Substitutions in a nanobody against a Synechococcus DUF302 protein

The target is a DUF302 domain-containing protein from an unclassified Synechococcus.

Target sequence: MLAVLDLGDSLRSKGINFSEQCQVFEVCNPQQAAYVLSKDMKLTMALPCRISVFTEAGQTRIGMIRPEGMLSNLSTEPGLIELAHDVESATTAIIQAAAI

Starting nanobody, numbered sequentially: QVQLVESGGGLVQAGGSLRLACIASGRTISTFDMAWFRQAPGKEREFVAAITRGSDSTYYGESVKGRFTISRDNAKNTVYLQMNRLKPEDTAVYFCAANDRDYVYPFSPRAFNFWGQGTQVTVSS

The predicted pose of the binder on its target:
């Protein structure tokens, strides 16, 4: 885990009446990130993977946009598709473990 | 949209095996995360197994890990659940489910937006 952005607190600290909790967790595997960027530097726009924890309709939820979808929209390199599968599998496992 | 039809349920003695199939029509299953859920009388739907699009990574509920195997055959547009070493507590209606959304949630019923009608599995002691 690289960083945490508490977006909800950030909005409230600026005087916005925002009632929900909203945190964004940046998740980074340095070796995978280096490989991705070695293929195409513009893929930095899709890094790092972000997992959100937030409230909605009285419930706490955790989720992320599929990393494979984001990477494949930016590049067609064959090695990146395989890596995207690995990244998505690892982050999906984190999300499933956190739901226990 | 996609229609999901389960088959392969039935009555089996404890220790036995069954293989469930979920045949999809309307769309190809390669674009979905696919899952099996089950519901025993008086209980909520319980996650059994999932296989994700792209990587075909598999996930299992704790109570079935090591006994059940999920797989998919894209050519037949079919997802399978191989159930081995069945126990009476595996008795339930088994549902096939699919998800085509571009985000990932924990594997719960709300994470899946397409559902089959279910097939009954009964394991006698």
């Amino acid at each position: 885990m690289l960083a945490v952005l508490d977006l909800g607190d950030s909005l409230r600290s600026k005087g916005i009446n925002f009632s929900e909790q909203c945190q964004v967790f940046e998740v980074c595997n340095p070796q995978q990130a280096a490989y991705v960027l070695s293929k195409d530097m513009k893929l930095t726009m899709a890094l790092p993977c972000r997992i959100s924890v937030f409230t909605e309709a009285g419930q706490t939820r955790i989720g992320m946009i599929r990393p494979e979808g984001m990477l494949s929209n930016l590049s067609t390199e064959p090695g990146l598709i395989e890596l995207a599968h690995d990244v998505e599998s690892a982050t999906t496992a984190i999300i499933q473990a956190a739901a226990i | 949209q996609v229609q999901l039809v389960e088959s392969g349920g039935g009555l089996v003695q404890a220790g036995g095996s069954l293989r469930l199939a979920c045949i999809a029509s309307g769309r190809t299953i390669s674009t979905f995360d696919m899952a099996w859920f089950r519901q025993a009388p008086g209980k909520e739907r319980e996650f059994v197994a999932a296989i994700t699009r792209g990587s075909d990574s598999t996930y299992y509920g704790e109570s079935v890990k090591g006994r059940f195997t999920i797989s998919r055959d894209n050519a037949k547009n079919t997802v399978y659940l191989q159930m081995n070493r069945l126990k009476p507590e595996d008795t339930a209606v088994y549902f096939c489910a699919a998800n085509d959304r571009d985000y990932v949630y924990p594997f719960s019923p709300r994470a899946f937006n397409f559902w089959g009608q279910g097939t009954q599995v009964t394991v006698s002691s």

All structures and binding changes described here are computed predictions, not laboratory measurements.

The first variant carries P106H in CDR3, where the proline packs against the target's Ile62, Ile95 and Ala99. The substitution is predicted to be advantageous, and this variant becomes the incumbent. His106 pairs backbone to backbone with target Ile62, hydrogen-bonds to the backbones of Gln96 and Ala98, and packs against Ile95, Gln96 and Ile100. Binder Asp33 also gains a salt bridge to target Arg66. Histidine probably helps by supplying backbone and ring hydrogen-bond donors that proline lacks.

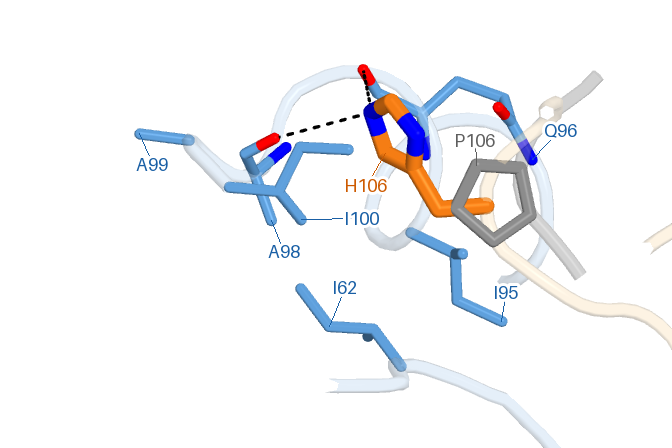
P106H with target Ile62, Ile95, Gln96, Ala98 and Ile100, showing the old side chain in gray, the new one in orange and target residues in blue. These views use one predicted model apiece and draw its polar contacts as dashes; the description keeps to bonds found in a majority of the models.

D33N in CDR1 is combined with S57N in CDR2. Asp33 forms the salt bridge to target Arg66, and Ser57 hydrogen-bonds to target Ser89. Predicted affinity is much lower. Asn33 scarcely reaches Arg66, while Asn57 bonds to the backbone of target His85 instead. Losing the charge pair is a plausible cause, although either substitution could contribute.

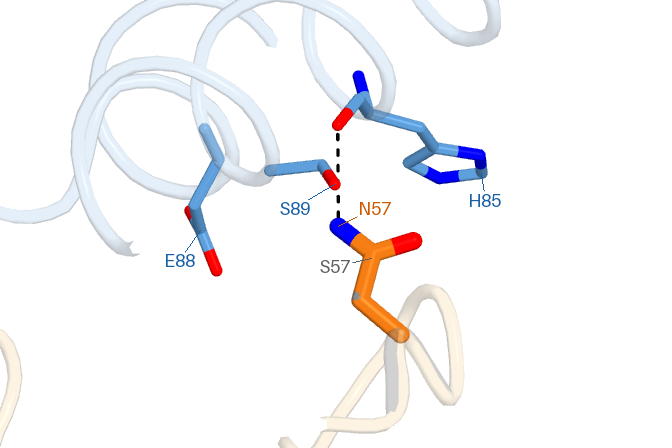
S57N with target His85, Glu88 and Ser89.

S55T and Y105W replace a CDR2 serine that grazes target His85 and Ser89, and a CDR3 tyrosine that packs on target Arg61 and hydrogen-bonds through its backbone to Gln96. The pair is expected to hurt. Thr55 packs against His85 and Trp105 keeps the tyrosine's contacts, so the contacts do not explain the decline.

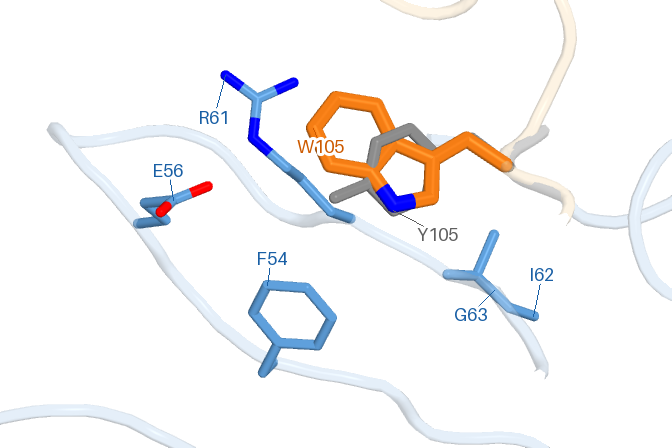
Y105W with target Phe54, Arg61, Ile62 and Gly63.

S57K alone changes the serine that hydrogen-bonds to target Ser89. This variant is expected to be a weaker binder. Lys57 rests against Ser89 without the bond, suggesting that a long, flexible side chain is poorly suited to this close polar contact.

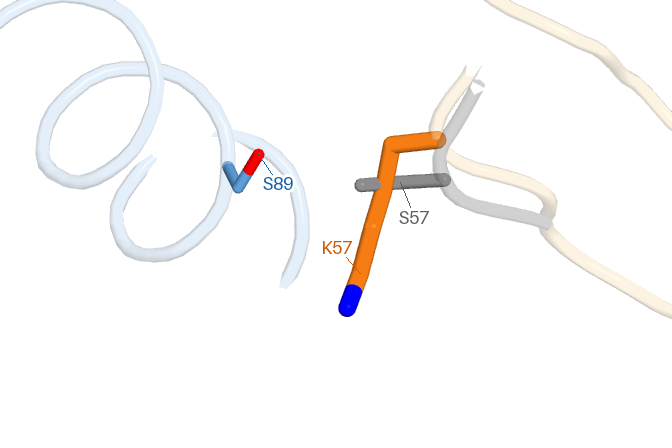
S57K with target Ser89.

R53K and Y59W both lie in CDR2. Arg53 packs against the like-charged Arg66 of the target, while Tyr59 bonds to the backbone of target Ser89 and lies on Thr92, Ala93 and Gln96. The pair is predicted to be tolerated, with no clear change, and the incumbent stays. Lys53 keeps a positive charge beside Arg66. Trp59 loses the hydrogen bond but covers Ser89, Thr92 and Ala93, so a different aromatic ring may serve on this helix.

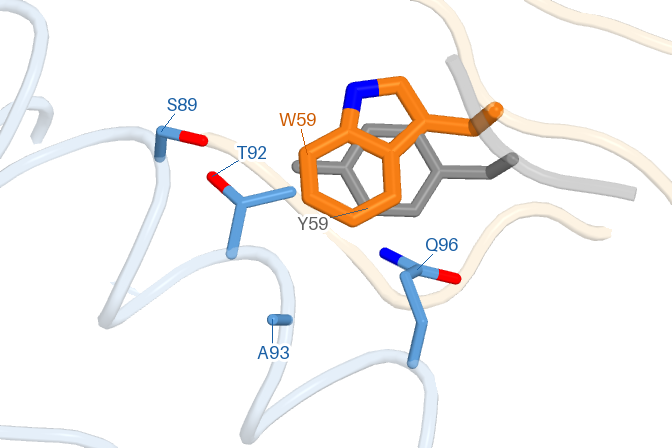
Y59W with target Ser89, Thr92, Ala93 and Gln96.

Y59R replaces the same helix-packing tyrosine, and Y103P replaces a CDR3 tyrosine in marginal contact with target Met64, Ile65 and Arg66. The combination is predicted to be severely damaging, and no reliable complex emerges. Arginine may pack poorly on the helix, or proline may distort the loop between binder Asp102 and Val104, which pair with the backbones of target Arg66 and Met64.

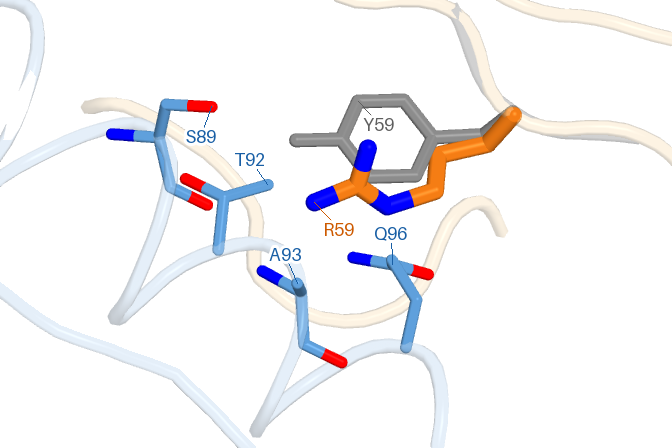
Y59R with target Ser89, Thr92, Ala93 and Gln96.

H106G and F107Y alter adjacent CDR3 residues. His106 links the target's Ile62 strand to the region from Ile95 to Ile100, and Phe107 both packs on Gln96 and bonds to it through its backbone. The variant is far inferior by the score, and its placement is uncertain. Glycine gives up the ring's packing and loosens the loop, which seems the likelier cause, but the added hydroxyl at 107 is not tested separately.

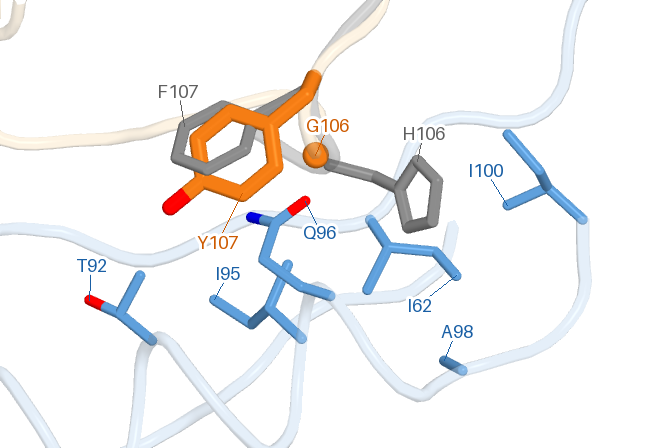
H106G and F107Y with target Ile62, Ile95, Gln96, Ala98 and Ile100.

S55G is paired with Y59W, changing the serine at the edge of target His85 and Ser89 and the tyrosine lying along the same helix. Predicted affinity is lower. Gly55 makes little contact, and Trp59 packs as it did with R53K. Binder His106 loses its packing on target Ile95 and its bonds to the Gln96 and Ala98 backbones. Because Trp59 is tolerated in the earlier pair, glycine may be responsible, perhaps by making CDR2 more flexible.

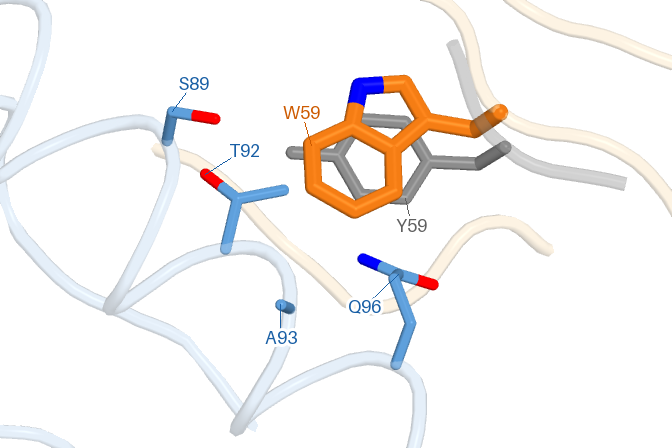
Y59W with target Ser89, Thr92, Ala93 and Gln96.

S57F and F107R replace the binder's hydrogen-bond partner for target Ser89 and the ring that lies on target Gln96. Together they are expected to hurt greatly, and the model finds no dependable binding mode. Phenylalanine's side chain cannot make the serine's bond, and arginine puts a charge where a nonpolar ring packs; either could be disruptive.

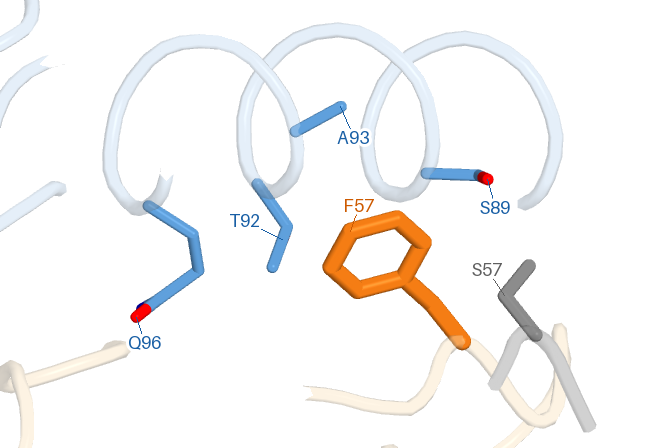
S57F with target Ser89, Thr92, Ala93 and Gln96.

H106F alone changes the histidine that packs on target Ile95, Gln96 and Ile100 and bonds to the nearby backbone. The result is expected to be a much weaker binder, with no trustworthy pose. Phenylalanine retains a backbone NH and an aromatic ring, so the site probably needs histidine's polar nitrogens, its smaller size, or both.

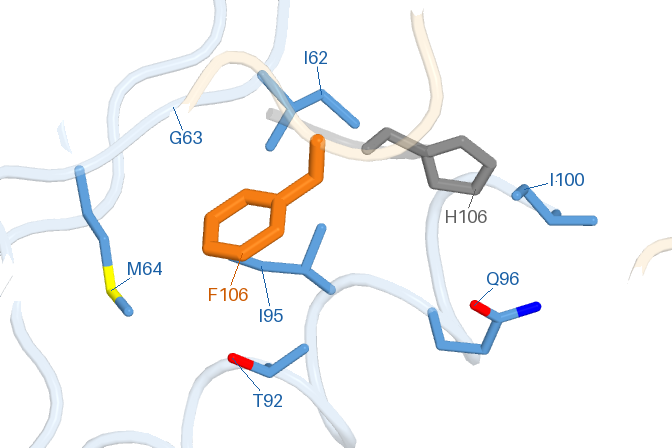
H106F with target Ile62, Ile95, Gln96 and Ile100.

S57D and Y103N replace the serine bonded to target Ser89 and the tyrosine that brushes target Met64, Ile65 and Arg66. This variant is superior by the score and becomes the incumbent. Asp57 keeps the Ser89 bond, and Asn103 bonds through its backbone to Arg66. Binder Ser55 now also bonds to Ser89, and binder Arg110 gains a salt bridge to target Glu56. A short, strong acceptor at 57 and less bulk at 103 may both help, but their effects are not separated.

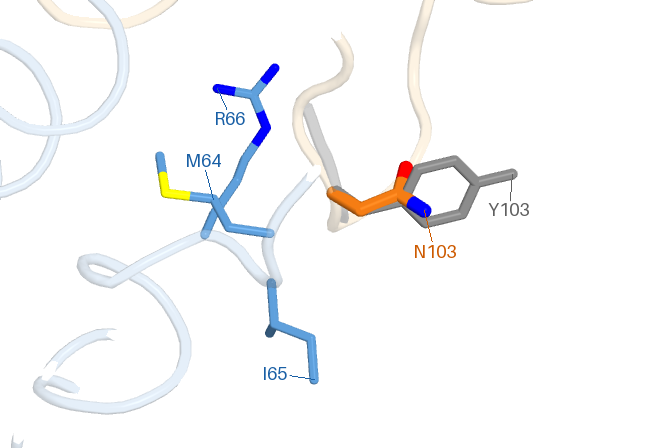
Y103N with target Met64, Ile65 and Arg66.

Y105F and F107M change the tyrosine on target Arg61 and the phenylalanine on target Gln96, both of which bond to Gln96 through their backbones. Predicted affinity is far lower, and the binder cannot be placed with confidence. Although both substitutions look conservative, the lost hydroxyl or the lost ring may be needed to hold CDR3 in shape.

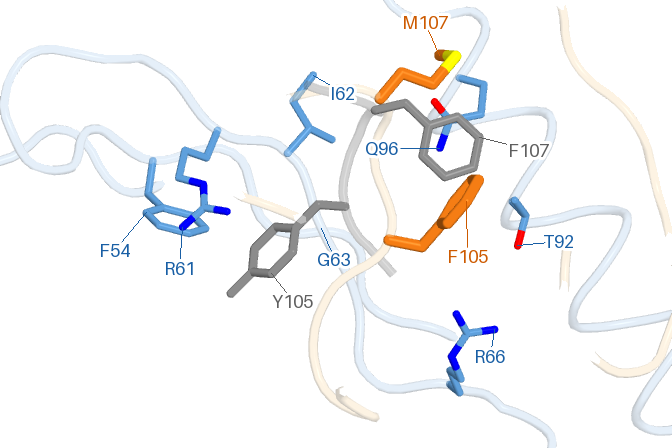
Y105F and F107M with target Arg61, Ile62, Thr92 and Gln96.

H106F is next applied to the new incumbent, again replacing the histidine between target Ile62 and Ile95. It is predicted to be strongly damaging here too, with no reliable pose. The same result in two backgrounds supports a specific requirement for histidine's polarity or fit.

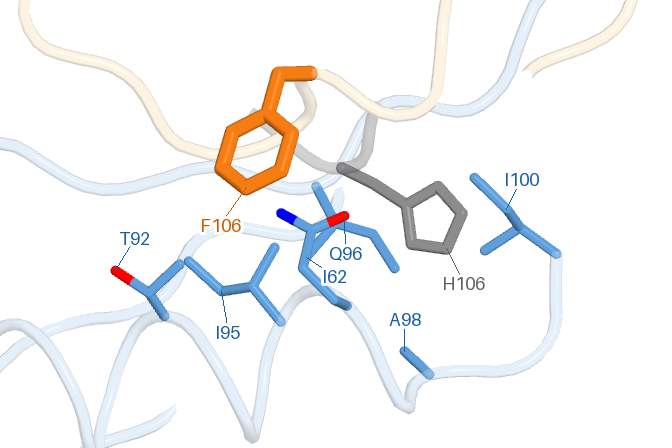
H106F with target Ile62, Ile95, Gln96, Ala98 and Ile100.

D33N is now made alone, at the aspartate that pairs with target Arg66. The variant is far inferior by the score and yields no credible complex. Asparagine has nearly the same shape but no charge, which points to the salt bridge as a key anchor and could account for the earlier decline with S57N.

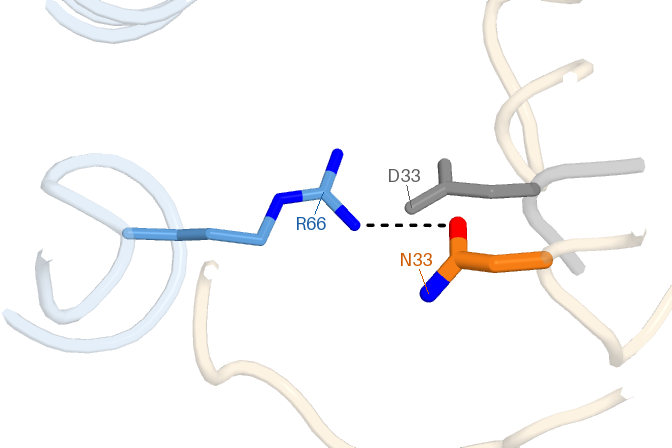
D33N with target Arg66.

N103W and A111D, both in CDR3, replace the asparagine whose backbone bonds to target Arg66 and an alanine that just reaches target Arg61. The pair is expected to hurt. Trp103 loses that bond and makes only glancing contact, as tyrosine did. Asp111 forms a salt bridge with Arg61, but binder Arg110 loses its own with target Glu56. One charge pair thus replaces another, while the large ring appears to add little.

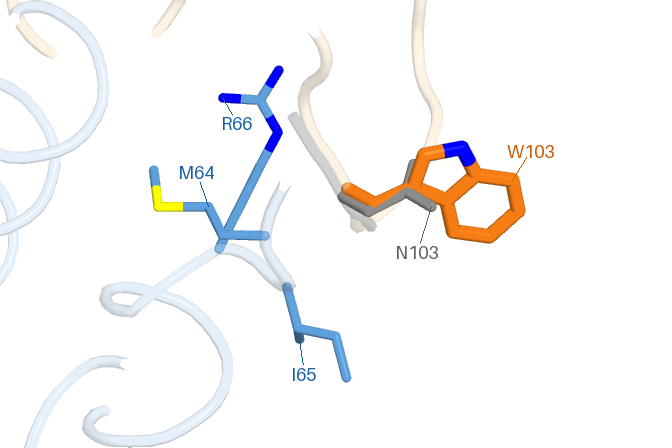
N103W with target Met64, Ile65 and Arg66.

R53A and N103L replace the arginine lying against target Arg66 and the asparagine whose backbone bonds to that same residue. The variant is expected to be a stronger binder and becomes the incumbent. Ala53 makes only slight contact, and Leu103 packs on target Ile65. Relief of charge repulsion and better hydrophobic packing are both plausible, though neither is isolated. The gain comes despite loss of the binder's Arg110 bridge to Glu56 and His106 bond to the Gln96 backbone.

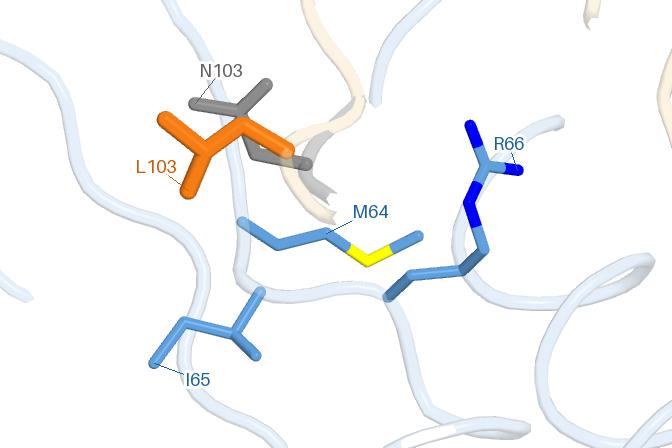
N103L with target Met64, Ile65 and Arg66.

This variant is the best overall. It carries R53A, S57D, Y103L and P106H relative to the start, has much higher predicted affinity, and forms a confidently modelled interface.

Final sequence: QVQLVESGGGLVQAGGSLRLACIASGRTISTFDMAWFRQAPGKEREFVAAITAGSDDTYYGESVKGRFTISRDNAKNTVYLQMNRLKPEDTAVYFCAANDRDLVYHFSPRAFNFWGQGTQVTVSS

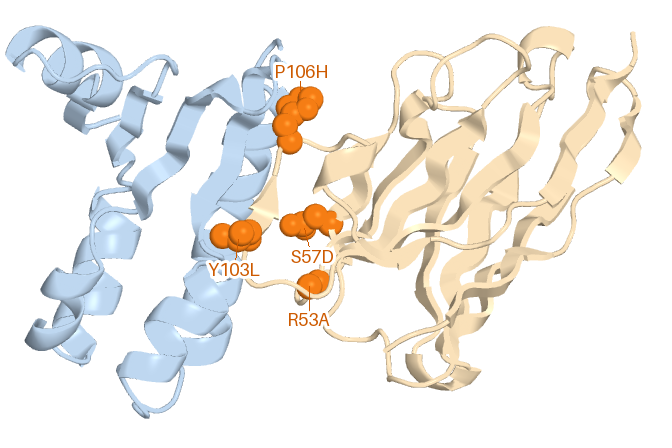
The final complex, with the target in pale blue, the binder in pale orange and side chains that differ from the start as orange spheres.

For this target, the predictions favor a CDR3 that pairs with the backbone of Ile62, Met64 and Arg66 through binder positions 106, 104 and 102. The clearest side-chain preferences are histidine at 106, which packs and hydrogen-bonds around target Ile95 to Ile100, and a negative charge at 33 opposite Arg66. Phenylalanine at 106 and asparagine at 33 should be avoided.

Evidence elsewhere comes mostly from paired substitutions. Along the target helix, it favors serine at binder position 55, a short hydrogen-bonding residue such as aspartate at 57, and an aromatic ring at 59. Near target Ile65 and Arg66, it favors leucine at 103 and a small, uncharged residue at 53. Binder Tyr105 and Phe107 are best retained, since every variant changing either has lower predicted affinity, as do those with long or bulky side chains at 57 or with proline or tryptophan at 103.